How can a few protein loops grip a largely helical surface on which oily side chains lie among acids and bases? Covering nonpolar groups is generally favorable, but covering a charge strips away its water, a cost that a well-placed partner must repay. This was the problem posed by a barstar (barnase inhibitor) domain-containing protein from Actinomycetes, and the binder was a nanobody of 121 residues. All structures and binding effects described here were predicted by a model, not measured in experiments.

The target sequence: MSEREYFACLGRRPGMFVGTASSFHQLTAFLTGYDQHAMRHGGQGLTGWHEWLVGGRGRSCNHAWPGQVLHIALPEGWNNIADLPPKDEKHAIKVLFQLLDEFAAEREASPGAQNSD

The starting nanobody: ELQLVESGGGLVQAGGSLTVSCAASGFTSRVYPSGWSRQAPGKERELVAGIGILGRTHYADTVKGRFTISRDNAKNTLYLQMNSLKPEDTAMYYCARDAEVPTDDEYYLYWGQGTQVTVSG

Here is the predicted structure of the unmutated complex.
């Protein structure tokens, strides 16, 4: 199973991975754990993900990557990452996995395809 | 309510160029994955081009290198620039946008009414 397929599975059925509570905050915590395990064991994890989000937004800020995702998903603003209004939370989760799919596809397509100057 | 209105279709000679556009009403500041599909008479609808939330684009092999999708988020408008048009590009062109239904838990793909592009030899 590719990393892109793994993220798609997670996004389709998050309760299968994090129990019945599929909040945005729980999913970002799960993905942070996934990345930290990969860093300790030579996996790819979310290497480059934060930088990719910042680059795609075209704006710099000091938020960690879950805040970057919320800035993209909820440009009108949000108060508490751990207690989003239900409709905003569902939207943020959808956006999270749309962004992960774009990231994984871009990472697969061409980590060494560009030519150097 | 979200409505998608395509425009810019018409008759063009083979080898020519045309830009179609899609304006969304019910505008929000949120950005959604969007795309263009087309349907020729007697054929199934096919995806032509798509653009993701952060601007990653993708194209059907039949149009790659000839068509360019773009989006102006400030105007809530999606564009398809079509160059080197061929008679086989003749179709009704529909814009599509993935958007949340305000009253329910489901996301739906919203479609416009379409704009006709006819390419004569």
């Amino acid at each position: 199973m590719s990393e892109r397929e793994y993220f798609a599975c997670l996004g389709r059925r998050p309760g299968m991975f994090v129990g019945t509570a599929s909040s945005f905050h729980q999913l970002t915590a799960f993905l942070t754990g996934y990345d930290q395990h990969a860093m300790r064991h030579g996996g790819q994890g979310l290497t480059g993900w934060h930088e990719w989000l910042v680059g795609g937004r075209g704006r710099s800020c000091n938020h960690a990557w879950p805040g970057q995702v919320l800035h993209i998903a909820l440009p009108e603003g949000w108060n508490n990452i751990a207690d989003l209004p239900p409709k905003d939370e569902k939207h943020a989760i959808k956006v999270l996995f749309q962004l992960l799919d774009e990231f994984a596809a871009e990472r697969e397509a061409s980590p060494g395809a560009q030519n150097s100057d | 309510e979200l409505q998608l209105v395509e425009s810019g279709g018409g008759l063009v000679q083979a080898g020519g160029s045309l830009t179609v556009s899609c304006a969304a009403s019910g505008f929000t500041s949120r950005v959604y994955p969007s795309g263009w599909s087309r349907q020729a008479p007697g054929k199934e609808r096919e995806l032509v081009a798509g653009i993701g939330i952060l601007g990653r684009t993708h194209y059907a092999d039949t149009v790659k290198g000839r068509f360019t999708i773009s989006r102006d988020n400030a105007k809530n408008t999606l564009y398809l620039q079509m160059n080197s048009l061929k008679p086989e590009d003749t179709a009704m062109y529909y814009c599509a946008r993935d958007a949340e239904v305000p009253t329910d838990d489901e996301y739906y793909l919203y479609w416009g009414q379409g704009t006709q592009v006819t390419v004569s030899g």

Numbering ran sequentially along each chain, without an antibody scheme. In the binder's CDR1, R30 lay against target P75 and H91 and formed salt bridges with E76 and D88, while binder Y32 and P33 rested on target H91 and Q98, respectively. In CDR2, I53 and L54 covered a largely nonpolar target patch including W52, I72, V95 and L99, and binder R56 lay along target E102, A105 and E106. From CDR3, D98 paired with target K94 and hydrogen-bonded to target Q98.

Trial 1 was E100T, in CDR3. For this variant, predicted binding to the target improved greatly. Neither side chain held a steady contact, but the pose shifted. Binder R30 lost target P75, E76 and D88 and gained a hydrogen bond to H91, while binder R56 settled against target W52 and bonded to its backbone. Removing an unpaired charge may have helped, though the contacts offered no direct explanation. The mutation was kept.

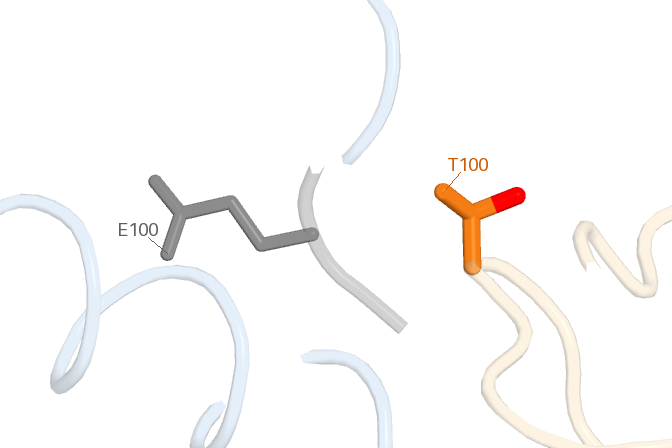
E100T, with the old binder laid onto the new pose, the old side chain gray and the new one orange; target residues, blue in close-ups, are too distant to appear here. Throughout, dashed lines are the polar contacts of just the one model drawn; the text counts only contacts that most of the models share.

Trial 2 combined R56S, T100L and Y107D. Computed for this trio: tighter binding than the best design so far. Binder S56 hydrogen-bonded to target E102 and E106, in place of arginine's hold on W52. Binder L100 nestled against target G11, R12, F97 and Q98, and binder D107 formed a salt bridge with target R12, on which tyrosine had only leaned. Binder R30 also regained its salt bridges, although CDR3 lost contacts with target D101. No single mutation could be credited, and all three were carried forward.

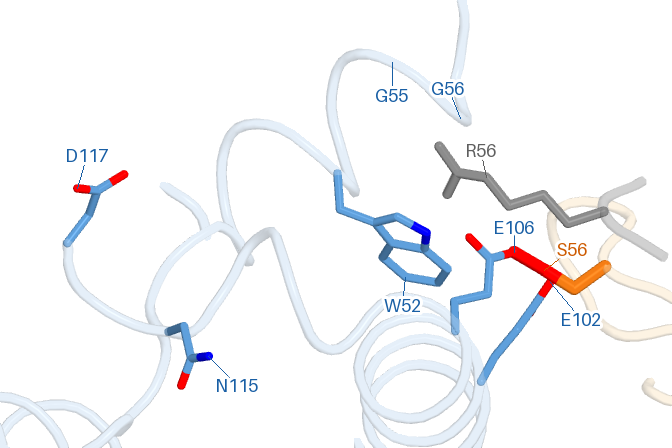
R56S, with target residues including W52, E102 and E106.

Trial 3 made P102N in CDR3. The variant's modelled affinity, compared with that of the best design so far, seemed far lower. Proline and asparagine both only grazed the target, yet binder L100 came away from target G11, R12 and F97. The damage was probably indirect, through the arrangement of the loop.

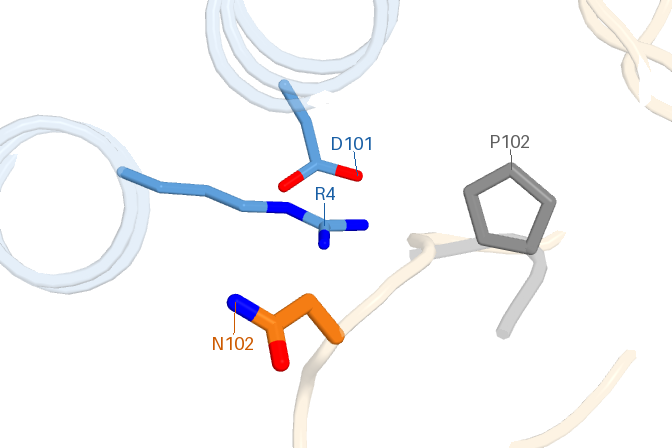
P102N beside target R4 and D101, with the old binder laid onto the new pose.

In trial 4 the binder underwent L100A, and its complex was expected to form much less readily. Leucine had reached target G11, R12, F97 and Q98, whereas alanine merely brushed Q98. A methyl group was presumably too short to cover the aromatic ring and neighboring side-chain carbons there.

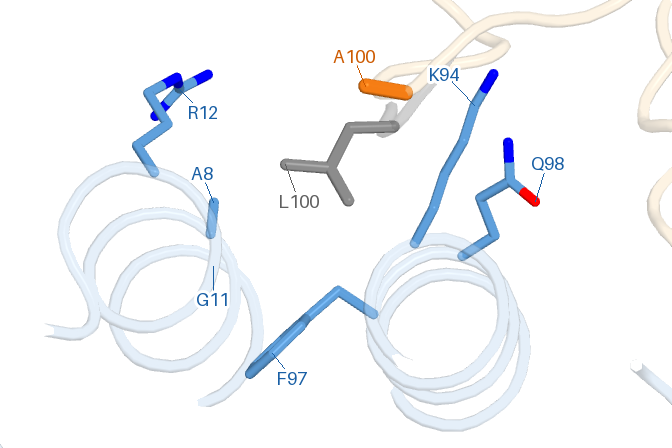
L100A, with target residues including G11, R12, F97 and Q98.

Trial 5 was G55R, in CDR2. What it did, basically, was reduce predicted binding. The backbone hydrogen bond to target E102 survived, so the contacts did not explain the loss. Glycine may have allowed a turn that arginine adopted less comfortably.

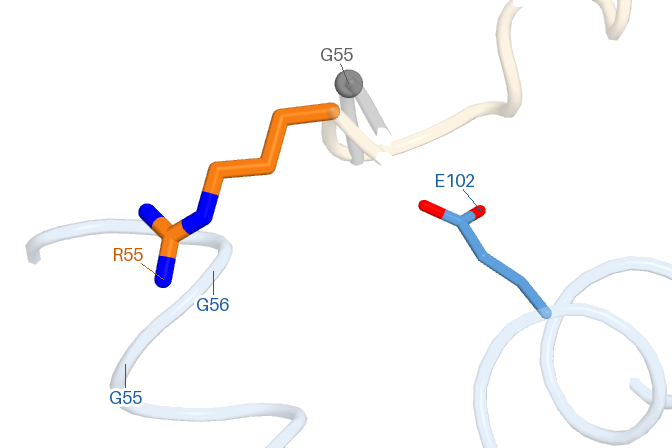
Binder G55R, with the target's G55, G56 and E102.

For the L54M variant of trial 6, predicted binding stayed about the same. Methionine kept leucine's contacts with target W52, G56, I72 and L99 and its backbone bond to E102, and also lay against target L53 and E102. A flexible nonpolar chain apparently served as well as a branched one, but touching more residues brought no clear gain. Leucine stayed.

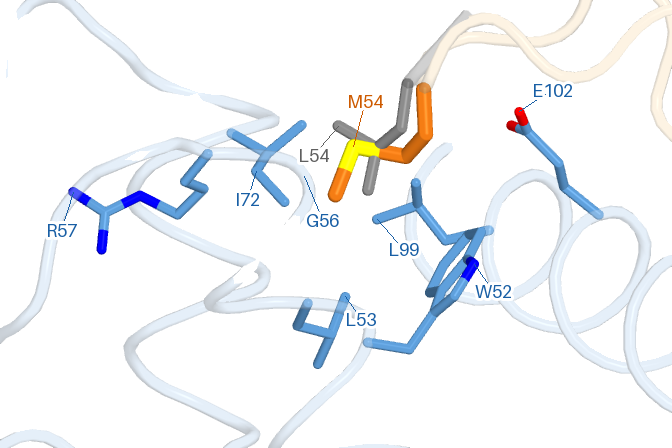
L54M among target W52, L53, I72, L99 and E102.

Trial 7 joined P33S with two reversions, S56R and D107Y. Computed for this combination: far weaker binding. The variant could not be placed reliably on the target, so its contacts were unknown. The mutations removed the proline resting on target Q98, the hydroxyl near target E102 and E106, and the charge paired with target R12, and the blame could not be divided among them.

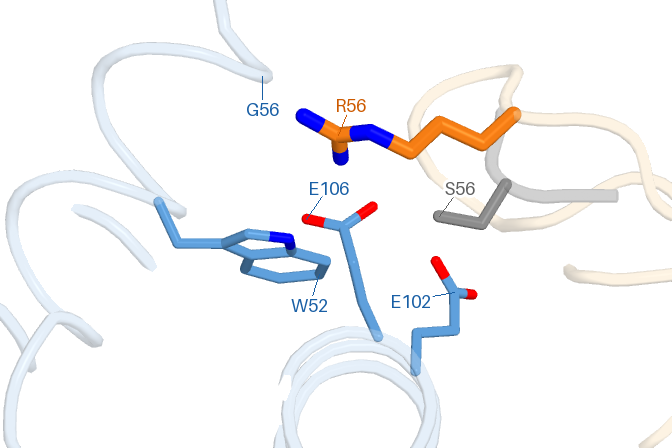
S56R, with target W52, G56, E102 and E106.

Trial 8 made D107E, and its modelled affinity seemed about equal to that of the best design so far. Glutamate preserved the salt bridge to target R12, whose flexible side chain could plausibly meet a carboxylate at either length. Aspartate was retained.

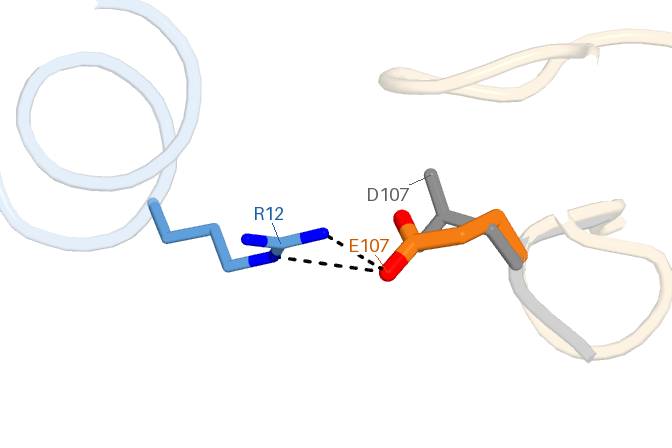
D107E beside target R12.

With L54Y, in trial 9, the complex was predicted to form far less readily. Tyrosine kept leucine's contacts and added hydrogen bonds to the backbone of target L53 and R57. Elsewhere, however, binder R30 lost target D88, binder I53 lost target V95, and binder L100 lost target Q98. Since methionine had been tolerated, the bulky, rigid ring probably fitted only by displacing other parts of the interface.

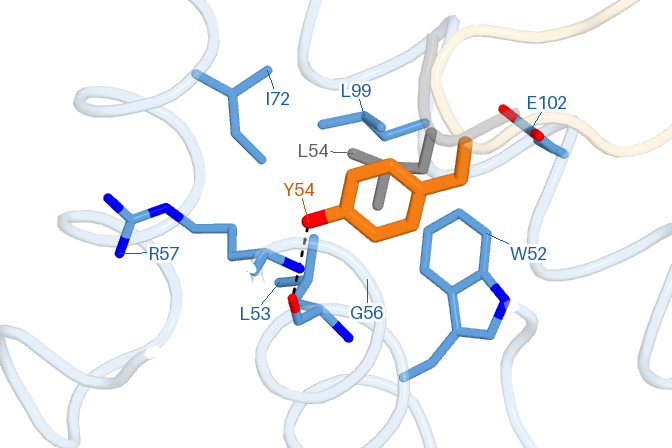
L54Y, with target residues including W52, L53, R57 and I72.

Trial 10, L100E, restored the starting residue at that position. Its basic effect was to cut computed binding sharply. Glutamate left leucine's site around target F97 and only skimmed target H91. Binder A99 lost its backbone bond to target Q98, and binder D107 its salt bridge with target R12. A carboxylate is costly to bury, which may have drawn this stretch of CDR3 out of place.

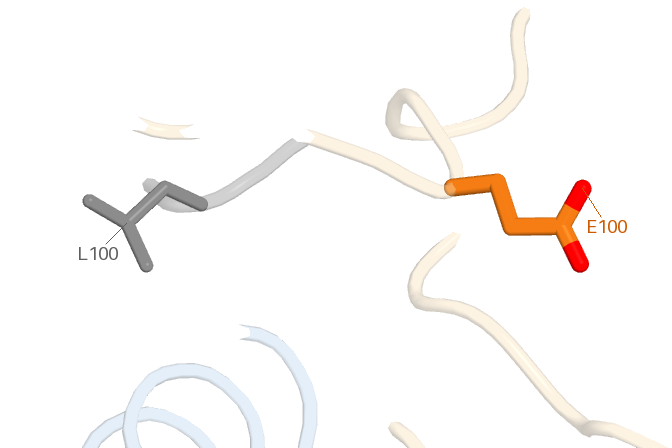
L100E, with the old binder laid onto the new pose and no target residue near enough to draw.

For the P102R variant of trial 11, predicted binding deteriorated badly. Proline had lightly touched target D101, but arginine found no lasting partner, despite that acid nearby. The pose shifted, costing binder S56 its backbone bond to target E102 and its bond to E106, and binder D98 its bond to target Q98. As with asparagine, a polar replacement here seemed to disturb contacts at a distance.

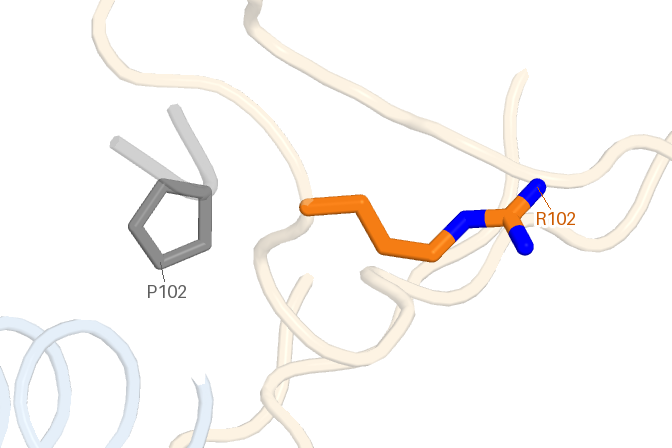
P102R, with the old binder overlaid on the new pose and no target residue in range.

Trial 12 was R30K, in CDR1. Computed for this exchange: weaker binding. Lysine still lay against target H91 but lost P75 and the salt bridges with E76 and D88, and binder I53 slipped off target V95. Positive charge alone was apparently insufficient, perhaps because arginine's longer reach and broad guanidinium group were needed to span the acids.

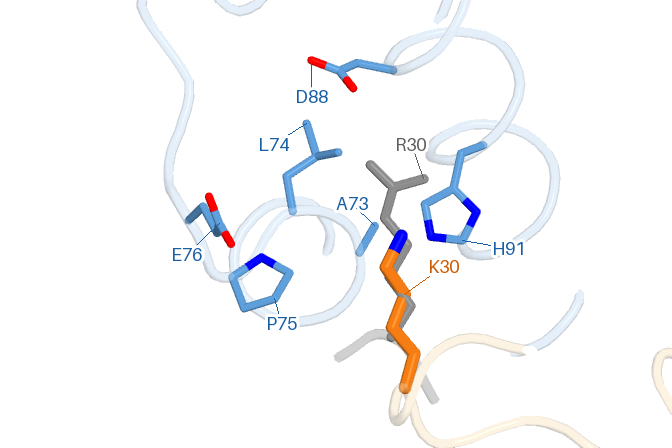
R30K, with target residues including P75, E76, D88 and H91.

Trial 13 combined S56R, A99R and L100D. Against the best design so far, predicted affinity appeared much lower. Binder R56 made only glancing contact where serine had hydrogen-bonded, and binder R99 lost alanine's backbone bond to target Q98. Binder D100 traded leucine's contacts for a salt bridge with target K94. That pair evidently did not offset the losses, which included CDR2 backbone bonds to target E102 and the salt bridge to target R12, but no mutation could be singled out.

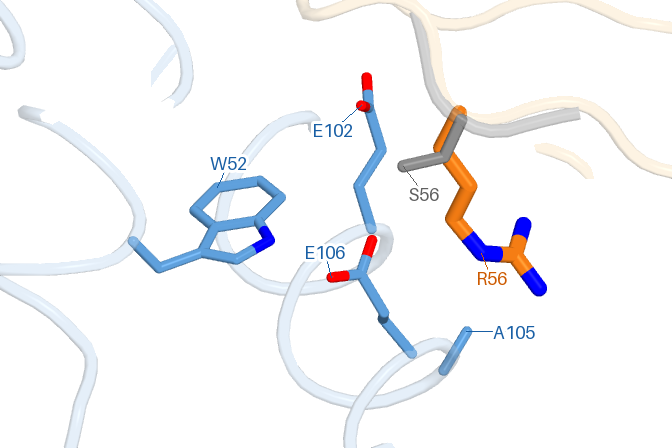
S56R, with target W52, E102, A105 and E106.

When the binder underwent S34M in trial 14, its complex was expected to form much less readily. This CDR1 serine had no steady target contact, and the variant gave no trustworthy pose, so contacts could not explain the result. Methionine may have crowded the nanobody's own structure beneath the loops.

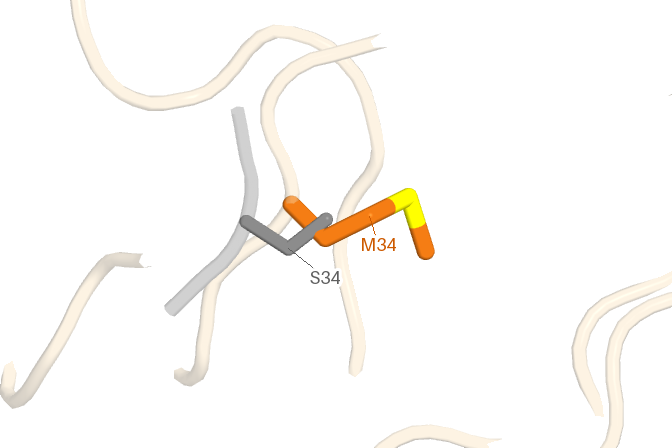
S34M, with no target residue close enough to show.

What D98L did in trial 15, basically, was reduce modelled binding. Aspartate had paired with target K94 and hydrogen-bonded to Q98, and leucine could do neither. In the shifted pose, binder L100 gained contact with target K94 and V95, but binder G55 and S56 lost bonds to target E102. The aspartate probably helped hold the loops in register along that helix.

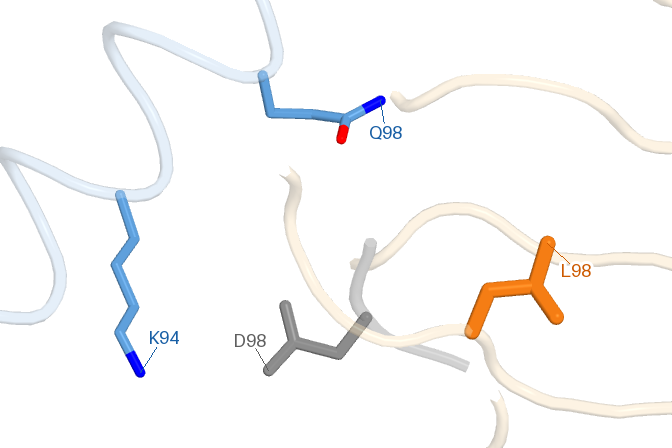
D98L beside target K94 and Q98.

Trial 16 made P33S alone, and predicted binding deteriorated greatly. Serine hydrogen-bonded to target Q98, against which proline had simply rested, but binder L100 lost its contact with that glutamine. Proline's rigidity and nonpolar ring were apparently worth more than the new bonds. This mutation could by itself have accounted for much of the loss in trial 7.

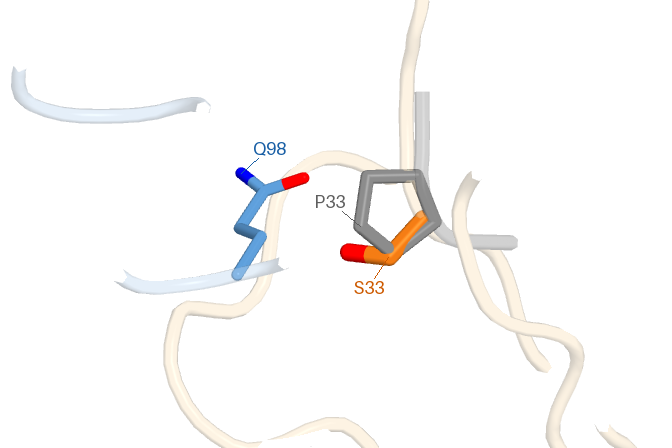
P33S beside target Q98.

Trial 17 was L100Y, for which the computation gave weaker binding. Tyrosine kept target F97 and reached K94, but gave up G11, R12 and Q98. The loss was milder than with alanine or glutamate, suggesting that the ring supplied some useful nonpolar surface in a less suitable shape.

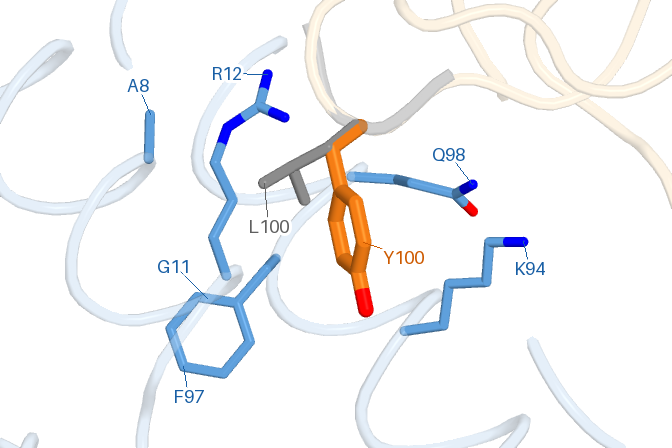
L100Y, with target residues including R12, K94, F97 and Q98.

Trial 18 made S29I in CDR1. Its computed affinity seemed far below that of the best design so far. Serine had held no steady contact, and no dependable placement emerged for the variant, leaving the cause unresolved. A branched side chain might have distorted the loop carrying binder R30.

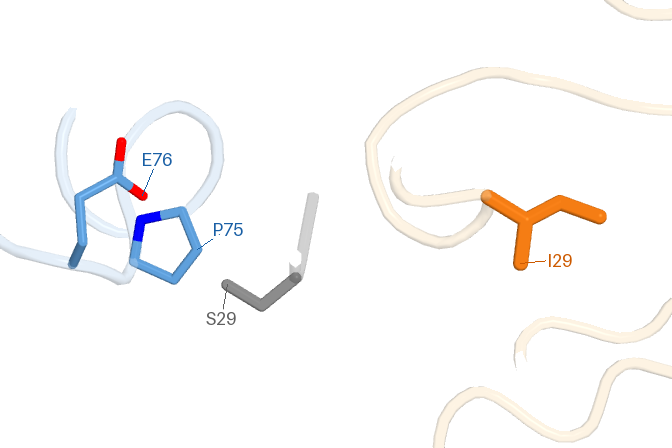
S29I near target P75 and E76, with the variant laid onto the earlier design's pose.

In trial 19 the binder underwent P102I, and its complex was predicted to form more readily. Isoleucine, like proline, scarcely touched target D101, so direct contact did not explain the gain. Taken with the asparagine and arginine results, it suggested that a nonpolar residue here supported a favorable CDR3 shape. The mutation was kept.

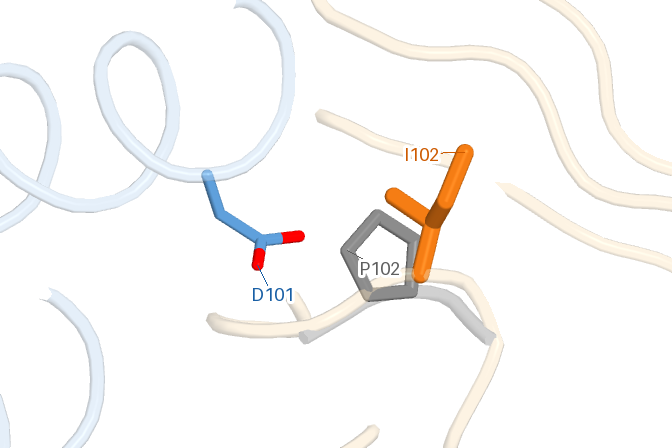
P102I beside target D101.

That variant was the best design overall, with far stronger predicted binding than the start and a confidently modelled interface. It differed from the starting nanobody by R56S, E100L, P102I and Y107D. In its CDR3, V101 lay against target D101, T103 hydrogen-bonded to target R4, and D104 joined D107 in pairing with target R12.

The final sequence: ELQLVESGGGLVQAGGSLTVSCAASGFTSRVYPSGWSRQAPGKERELVAGIGILGSTHYADTVKGRFTISRDNAKNTLYLQMNSLKPEDTAMYYCARDALVITDDEDYLYWGQGTQVTVSG

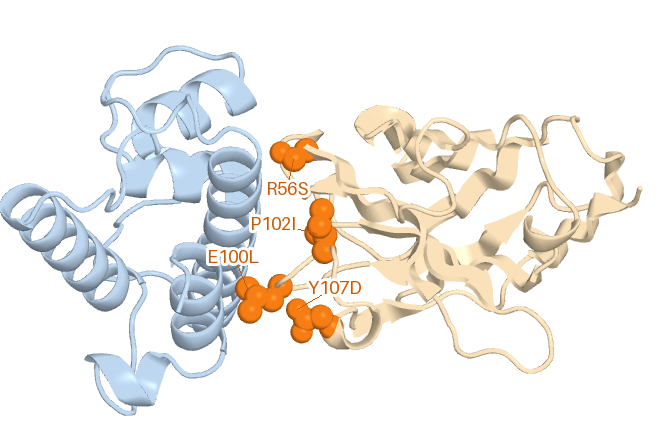
The whole final complex, with the target pale blue, the binder pale orange and the side chains that differ from the start as orange spheres.

The predictions favored a binder with medium-sized nonpolar anchors bordered by matched polar groups. Binder position 54 suited leucine or methionine against target W52, I72 and L99, with binder I53 alongside, and position 100 did best with leucine against target R12, F97 and Q98. Around these, the favored binder residues were arginine at 30 for target E76 and D88, aspartate at 98 for target K94 and Q98, and either acid at 107 for target R12. Serine at 56 fitted target E102 and E106, although it was never tested alone. The predictions also favored keeping binder S29, P33, S34 and G55 and placing isoleucine at 102, probably in part for loop shape. They disfavored tyrosine at either anchor, alanine or an acid at 100, asparagine or arginine at 102, and new hydrogen bonds bought at the expense of packing elsewhere.